Designing a minibinder for a bacterial addiction module antidote protein

The site on this bacterial addiction module antidote protein poses a mixed chemical problem. Aromatic and aliphatic side chains, spread over loops and helices, lie among acidic and basic ones, so a binder must cover greasy surface while accommodating the charges beside it. All structures and binding effects described here come from computer modelling, not from measurement.

Target sequence: MDESRFRVFDAAEFLDSEEAIAAYVSDAMQDADPDRLLTALATVARARGMSRLAEATGLGRESLYKALRPGAKPRFDTILRIMKGLDIRLQATVMP

Starting binder, a helical protein of 65 residues: MKKILSDEELYKKMLKMALIYGKDNLDEIFRIMKAKLKVSANEETKEEMIKELEKNKEKLKKYFQ

Each round makes replacements in the template, the best design so far, and is judged against it. Replacements are always in the binder.

Round 1. Is Arg31Tyr/Lys38Met likely to make the binder stickier toward the target?

Prediction: Yes, likely much stickier. On the binder's second helix, Arg31 holds its positive charge close to the target's Arg36. Tyr31 keeps that contact without the like charge and also lies against target Tyr24, which binder Glu28 no longer rests on. Lys38 gives up a salt bridge to target Asp27, and Met38 only grazes target Ala23. Relief of repulsion and added aromatic contact plausibly explain the gain, though neither replacement is tested alone. This design becomes the template.

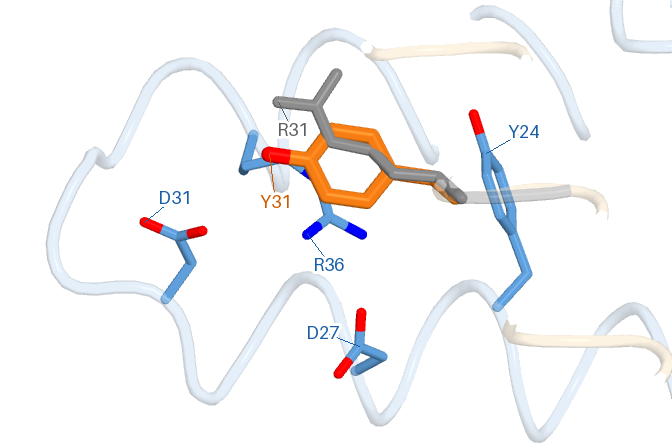
Arg31Tyr near target Tyr24, Asp27, Asp31 and Arg36, with the old side chain gray, the new one orange and target residues blue. Only one of the repeated predictions is pictured each time, with dashes for its possible hydrogen bonds; the discussion ignores those that don't recur across predictions.

Round 2. Is Asp24Glu/Ala35Met something I'd regret ordering, binding-wise?

Prediction: Probably; binding gets much worse. In the template, both residues belong to the second helix, Asp24 near the like charge of target Glu3 and Ala35 against target Ala23 and Tyr24. The model cannot place the variant reliably, so its contacts are unknown. Methionine may be too long for the space alanine occupies, but this pair cannot settle that. The template stays.

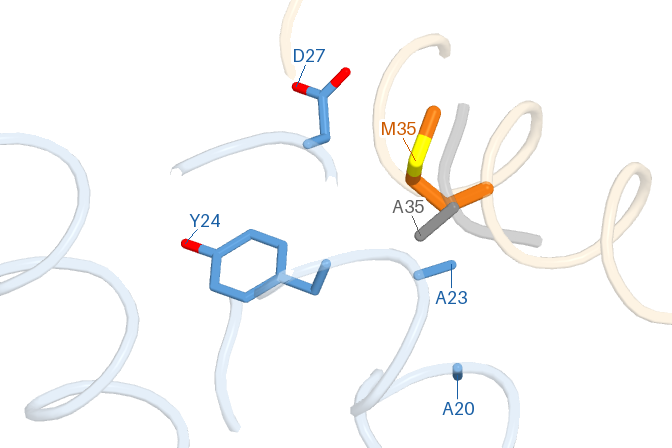
Ala35Met with target Ala20, Ala23, Tyr24 and Asp27.

Round 3. With Ala18Val/Asp24Glu, would the binder hold onto the target more firmly?

Prediction: No, about as firmly as before. Position 18, in the first helix, makes no lasting target contact as alanine or valine. Glu24 makes none either, so the proximity to target Glu3 disappears, while binder Ile20 loses its backbone hydrogen bond to target Arg7. The template is kept. Since Asp24Glu is tolerated here, suspicion for round 2 falls on Ala35Met.

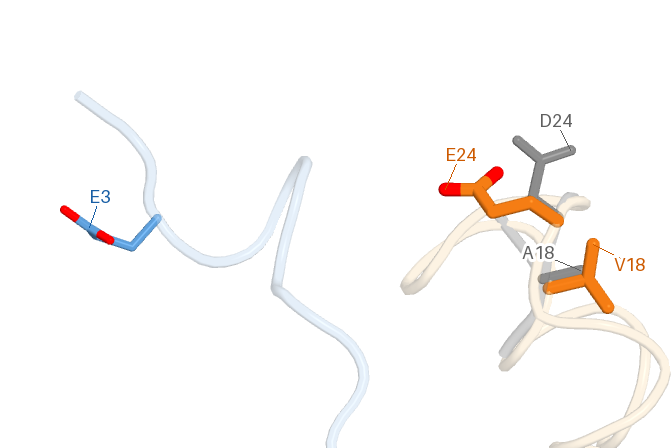
Asp24Glu and Ala18Val, shown with target Glu3.

Round 4. Say we engineer Tyr21Lys/Ile29Tyr into the binder. Gain, loss, or no real change in binding?

Prediction: A large loss. Tyr21, on the first helix, nestles against the target's loop residues Arg7, Val8 and Phe9 and its helical Phe14. Lys21 reaches only Phe9 and Asp10. On the second helix, position 29 trades target Phe9 for Phe14. The binder shifts, losing the backbone bond from Ile20 to target Arg7 and the contacts of Glu28 with target Phe9 and Lys34 with target Asp27. A thin, charged chain probably substitutes poorly for a broad ring, though the bulkier Tyr29 may share the blame. Neither is kept.

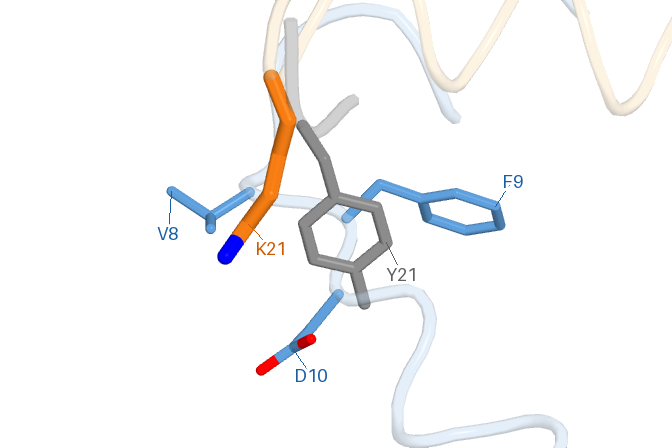
Tyr21Lys with target Val8, Phe9 and Asp10, the old binder superimposed on the new pose.

Round 5. Is Tyr31Phe/Lys34Gln likely to make the binder stickier?

Prediction: No, likely far less sticky. In the template, Tyr31 touches target Tyr24 and Arg36, while Lys34, a helical turn away, forms a salt bridge with target Asp27. The variant lacks both the hydroxyl and the positive charge, and no dependable binding arrangement emerges. Either group could matter along this polar edge of the site. The template is unchanged.

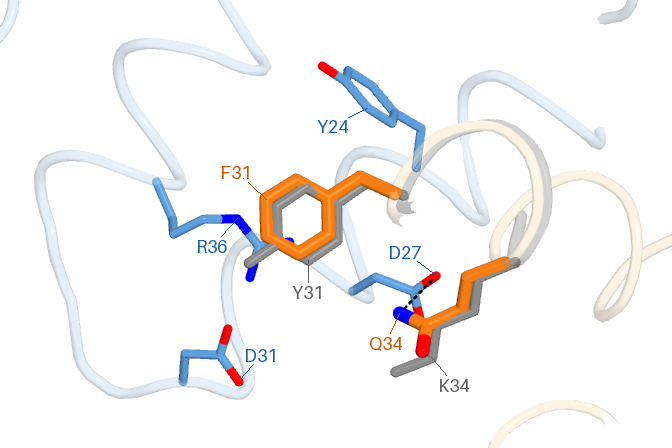
Tyr31Phe and Lys34Gln with target Tyr24, Asp27, Asp31 and Arg36.

Round 6. Would I regret ordering Tyr21Ile/Val39Tyr?

Prediction: Probably; binding is far weaker. Isoleucine is hydrophobic but lacks the flat ring that spans target Arg7, Val8, Phe9 and Phe14. At the end of the second helix, a large tyrosine replaces the compact Val39 beside target Glu19. The variant's position on the target is too uncertain to read, so lost coverage at 21 and crowding at 39 remain only possibilities. Both replacements are dropped.

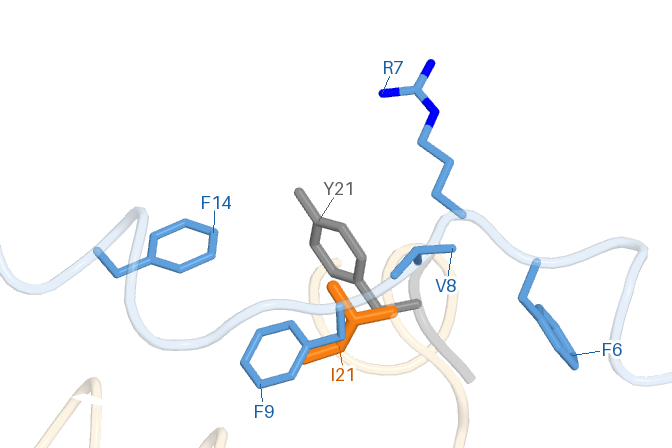
Tyr21Ile with target Phe6, Arg7, Val8, Phe9 and Phe14, the variant superimposed on the earlier design's pose.

Round 7. Had Tyr21Glu/Met38Leu been chosen, would the binder hold on more firmly?

Prediction: No, less firmly. Glu21 retains only target Phe9 from the tyrosine's contacts, and neighboring Ile20 loses both its side-chain contact and its backbone bond with target Arg7. Leu38 skims target Ala23 just as methionine does, which points toward position 21. Lysine, isoleucine and glutamate there all appear in poorer designs, suggesting that the ring helps seat the target's loop. The template stands.

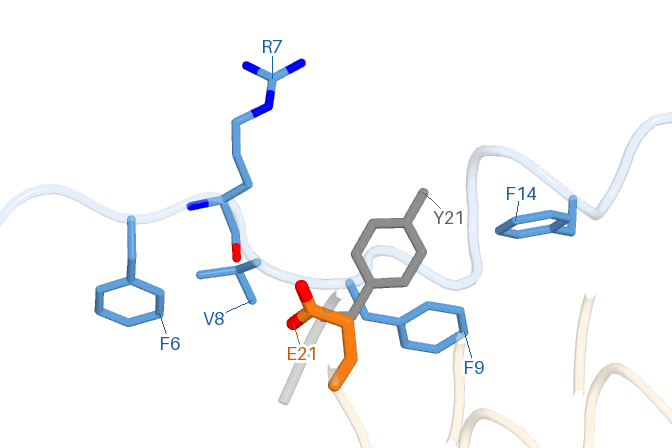
Tyr21Glu with target Phe6, Arg7, Val8, Phe9 and Phe14.

Round 8. Say we introduce Tyr31Arg/Ala35Met. Gain, loss, or no real change?

Prediction: Loss, and a large one. Arg31 brings back the like charge beside target Arg36 and lacks the tyrosine's contact with target Tyr24. Met35 adds target Ala20 to the alanine's partners, but other parts of the helix let go: Ile29 of target Phe9, Ile32 of target Leu15, and Lys36 of the target Phe14 backbone. Repulsion and a wedging methionine could both contribute. Neither is carried forward.

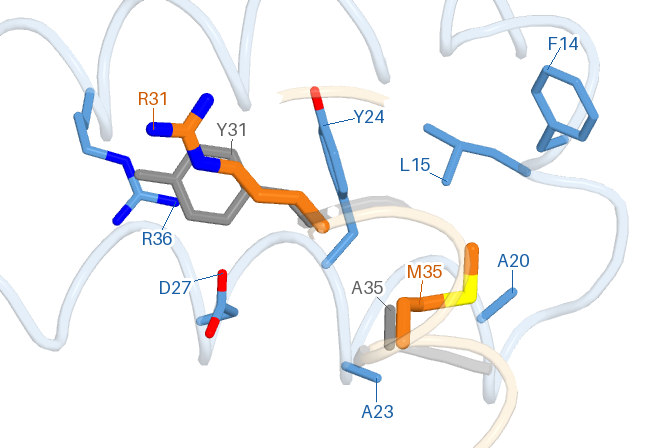
Ala35Met and Tyr31Arg with target Phe14, Leu15, Ala20, Ala23, Tyr24, Asp27 and Arg36.

Round 9. Is Ile20Leu/Lys36Arg likely to give a stickier binder?

Prediction: No, likely less sticky. Leu20 preserves isoleucine's backbone bond and side-chain contact with target Arg7. Lys36, on the second helix, lies along target Phe14, hydrogen-bonds to its backbone and forms a salt bridge with target Asp16, whereas Arg36 merely brushes Phe14. The charge is the same, so arginine's wider, flat tip may fit poorly where lysine's amine sits. The template remains.

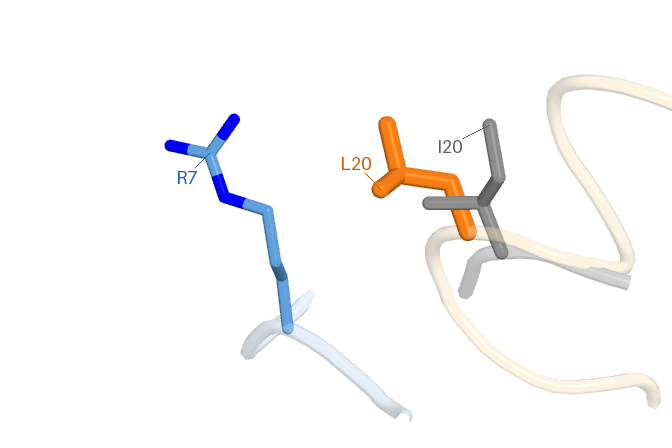
Ile20Leu beside target Arg7.

Round 10. Is Asn25Ser/Ile32Met an order I'd regret?

Prediction: No, it improves binding. Position 25, early in the second helix, touches target Phe9 as either residue. Ile32, in the middle of that helix, meets target Ala11, Phe14, Leu15 and Tyr24; Met32 gives up Tyr24 and reaches Phe9. An unbranched, flexible side chain may settle more easily into this hydrophobic cluster, although the pair leaves the credit open. This design is the new template.

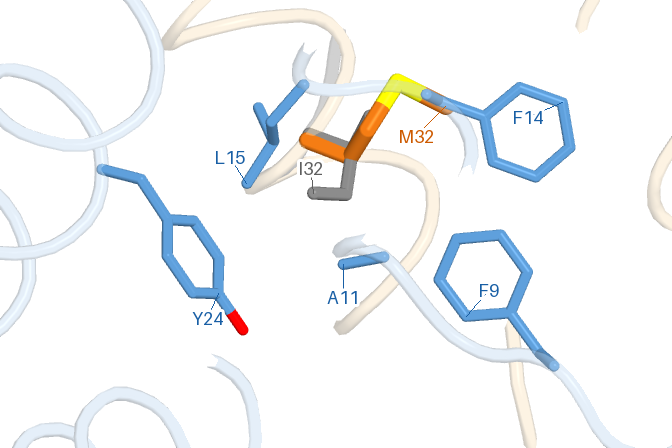
Ile32Met with target Phe9, Ala11, Phe14, Leu15 and Tyr24.

Round 11. With Ser25Asn/Glu54Lys, would the binder grip more firmly?

Prediction: No, about as firmly. Restored Asn25 touches target Phe9 as serine does, and position 54, in the third helix, has no persistent target contact with either charge. The template keeps Ser25 and Glu54. Because serine appears dispensable, Met32 is the likelier source of the round 10 gain.

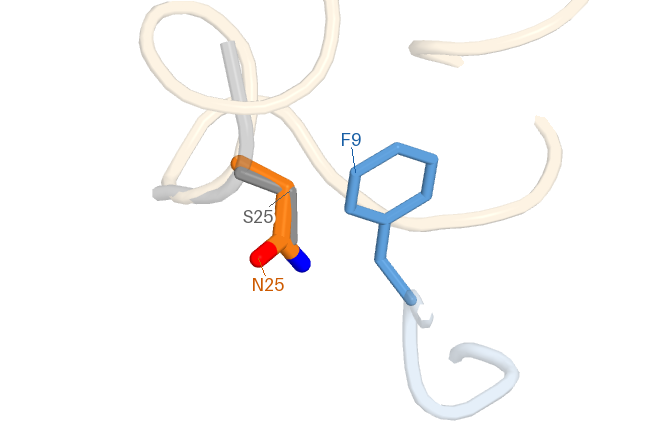
Ser25Asn beside target Phe9.

Round 12. Say we build in Met32Ile/Ala35Met. Gain, loss, or no real change?

Prediction: A large loss. Ile32 exchanges target Leu15 for Tyr24, and Met35 leaves target Ala23 for Asp27 while still touching Tyr24. Binder Tyr31 gains hydrogen bonds to target Asp27 and Arg36 but no longer lies against that arginine. Binder Met17 loses target Phe9, and Glu28 its hydrogen bond to target Tyr24. The new polar bonds apparently cannot make up for the disturbed fit, and the template stays.

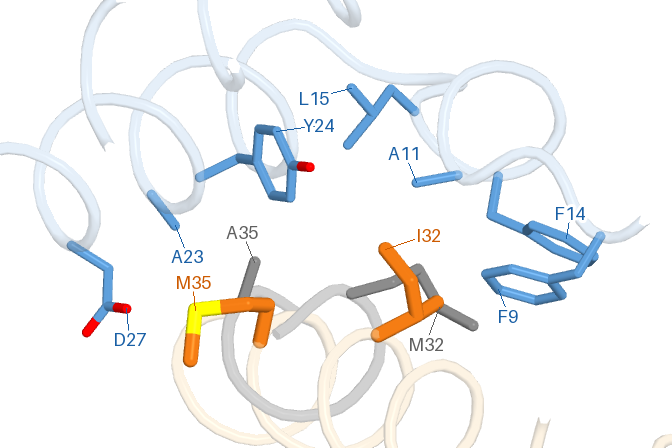
Met32Ile and Ala35Met with target Phe9, Ala11, Phe14, Leu15, Ala23, Tyr24 and Asp27.

Round 13. Is Asp24Glu/Met32Ile likely to make the binder stickier?

Prediction: No, likely less sticky. Position 24 has no regular target partner before or after. Ile32 regains target Tyr24 but loses Phe9, and a new contact between binder Lys36 and target Phe14 does not appear to compensate. With Asp24Glu tolerated in round 3, removal of the methionine is the probable cause. The template keeps Met32.

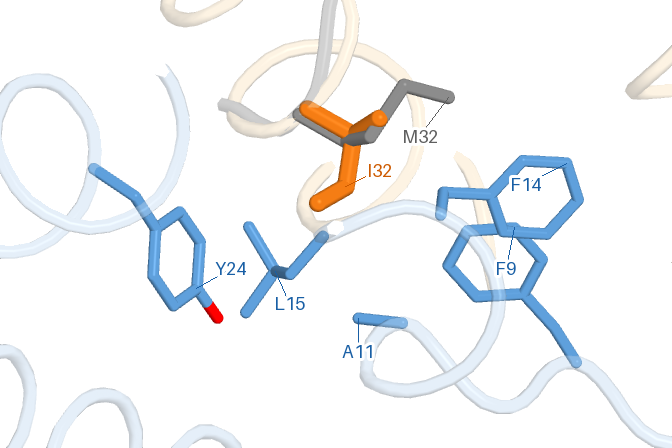
Met32Ile with target Phe9, Ala11, Phe14, Leu15 and Tyr24.

Round 14. Would I regret ordering Leu19Glu/Met32Ile?

Prediction: Probably; binding gets worse. Position 19, in the first helix, only grazes target Phe6 as leucine or glutamate. Ile32 again swaps target Phe9 for Tyr24, binder Lys36 gains target Phe14, and binder Val39 slips off target Ala20. A similar decline with a different companion replacement strengthens the case for methionine at 32. The variant is set aside.

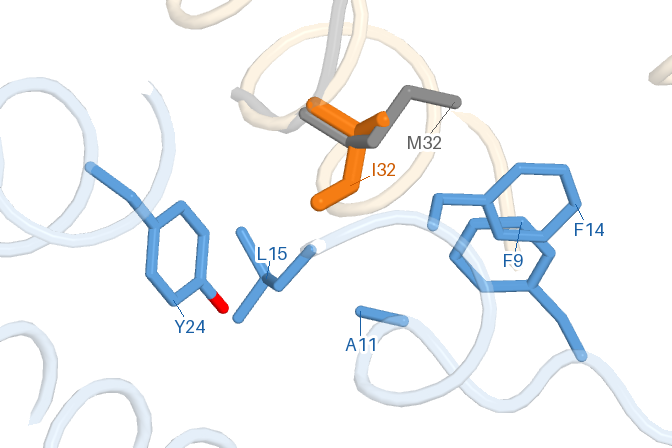
Met32Ile among target Phe9, Ala11, Phe14, Leu15 and Tyr24.

Round 15. Had Ala35Met/Glu54Lys been chosen, would the binder hold on more firmly?

Prediction: No, far less firmly. Lys54 stays clear of the target, and Met35 touches the same target Ala23 and Tyr24 as alanine, so the explanation seems to lie around it. Binder Tyr21 and Tyr31 gain hydrogen bonds to target Glu13 and Asp27, respectively, but Met17 loses target Phe9, Glu28 its bond to target Tyr24, and Tyr31 its contact with target Arg36. Glu54Lys was tolerated in round 11, so methionine's bulk probably unsettles the interface. The template is retained.

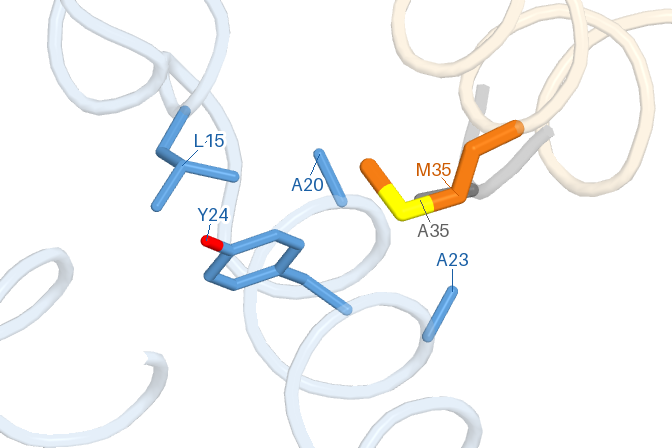
Ala35Met with target Leu15, Ala20, Ala23 and Tyr24.

Round 16. Say we engineer in Ser25Asn/Ala35Met. Gain, loss, or no real change?

Prediction: A large loss. Asn25 keeps the contact with target Phe9, but Met35 leaves target Ala23 and Tyr24 for Asp27. The surrounding contacts rearrange as in round 15. Every variant carrying Met35 fares far worse in the model, whatever accompanies it, suggesting that the helix needs a small residue here to sit properly. The template stays.

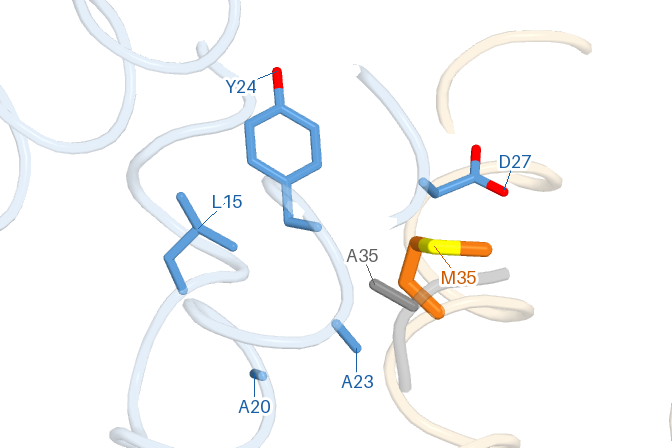
Ala35Met with target Leu15, Ala20, Ala23, Tyr24 and Asp27.

The best design overall is the one from round 10, carrying Asn25Ser/Arg31Tyr/Ile32Met/Lys38Met. It is predicted to bind far better than the starting design, and its interface is modelled with confidence.

Final sequence: MKKILSDEELYKKMLKMALIYGKDSLDEIFYMMKAKLMVSANEETKEEMIKELEKNKEKLKKYFQ

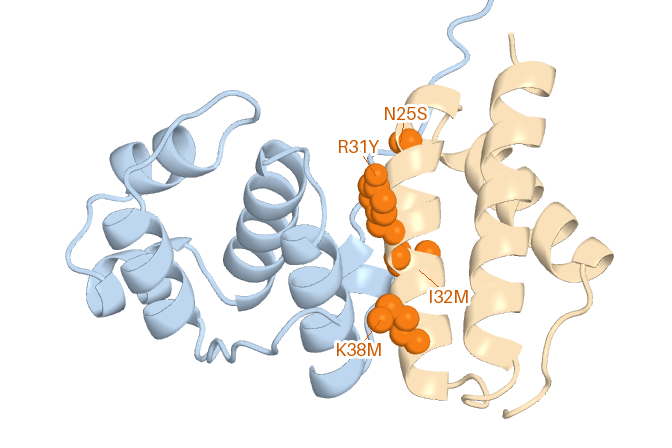
The whole final complex, with the target pale blue, the binder pale orange and side chains that differ from the start as orange spheres.

For this target, the predictions favor hydrophobic coverage of its Phe9 and Phe14: an aromatic tyrosine at binder position 21 and a flexible methionine at 32, supported by Met17 and Ile29, with binder Ile20 bonding to the backbone of target Arg7. They favor a small alanine at 35 against target Ala23 and Tyr24, and an uncharged tyrosine at 31 beside target Tyr24 and Arg36. Around this core, the best model has lysine at 34 for target Asp27, lysine at 36 for the target Phe14 backbone, and glutamate at 28 bonding to target Tyr24. Binder positions 18, 24, 25 and 54 appear to tolerate the replacements tried. Since replacements come in pairs, these preferences are inferences, but the predictions argue most consistently against bulk at 35, losing the ring at 21 and isoleucine at 32, and more tentatively against arginine at 31 or 36.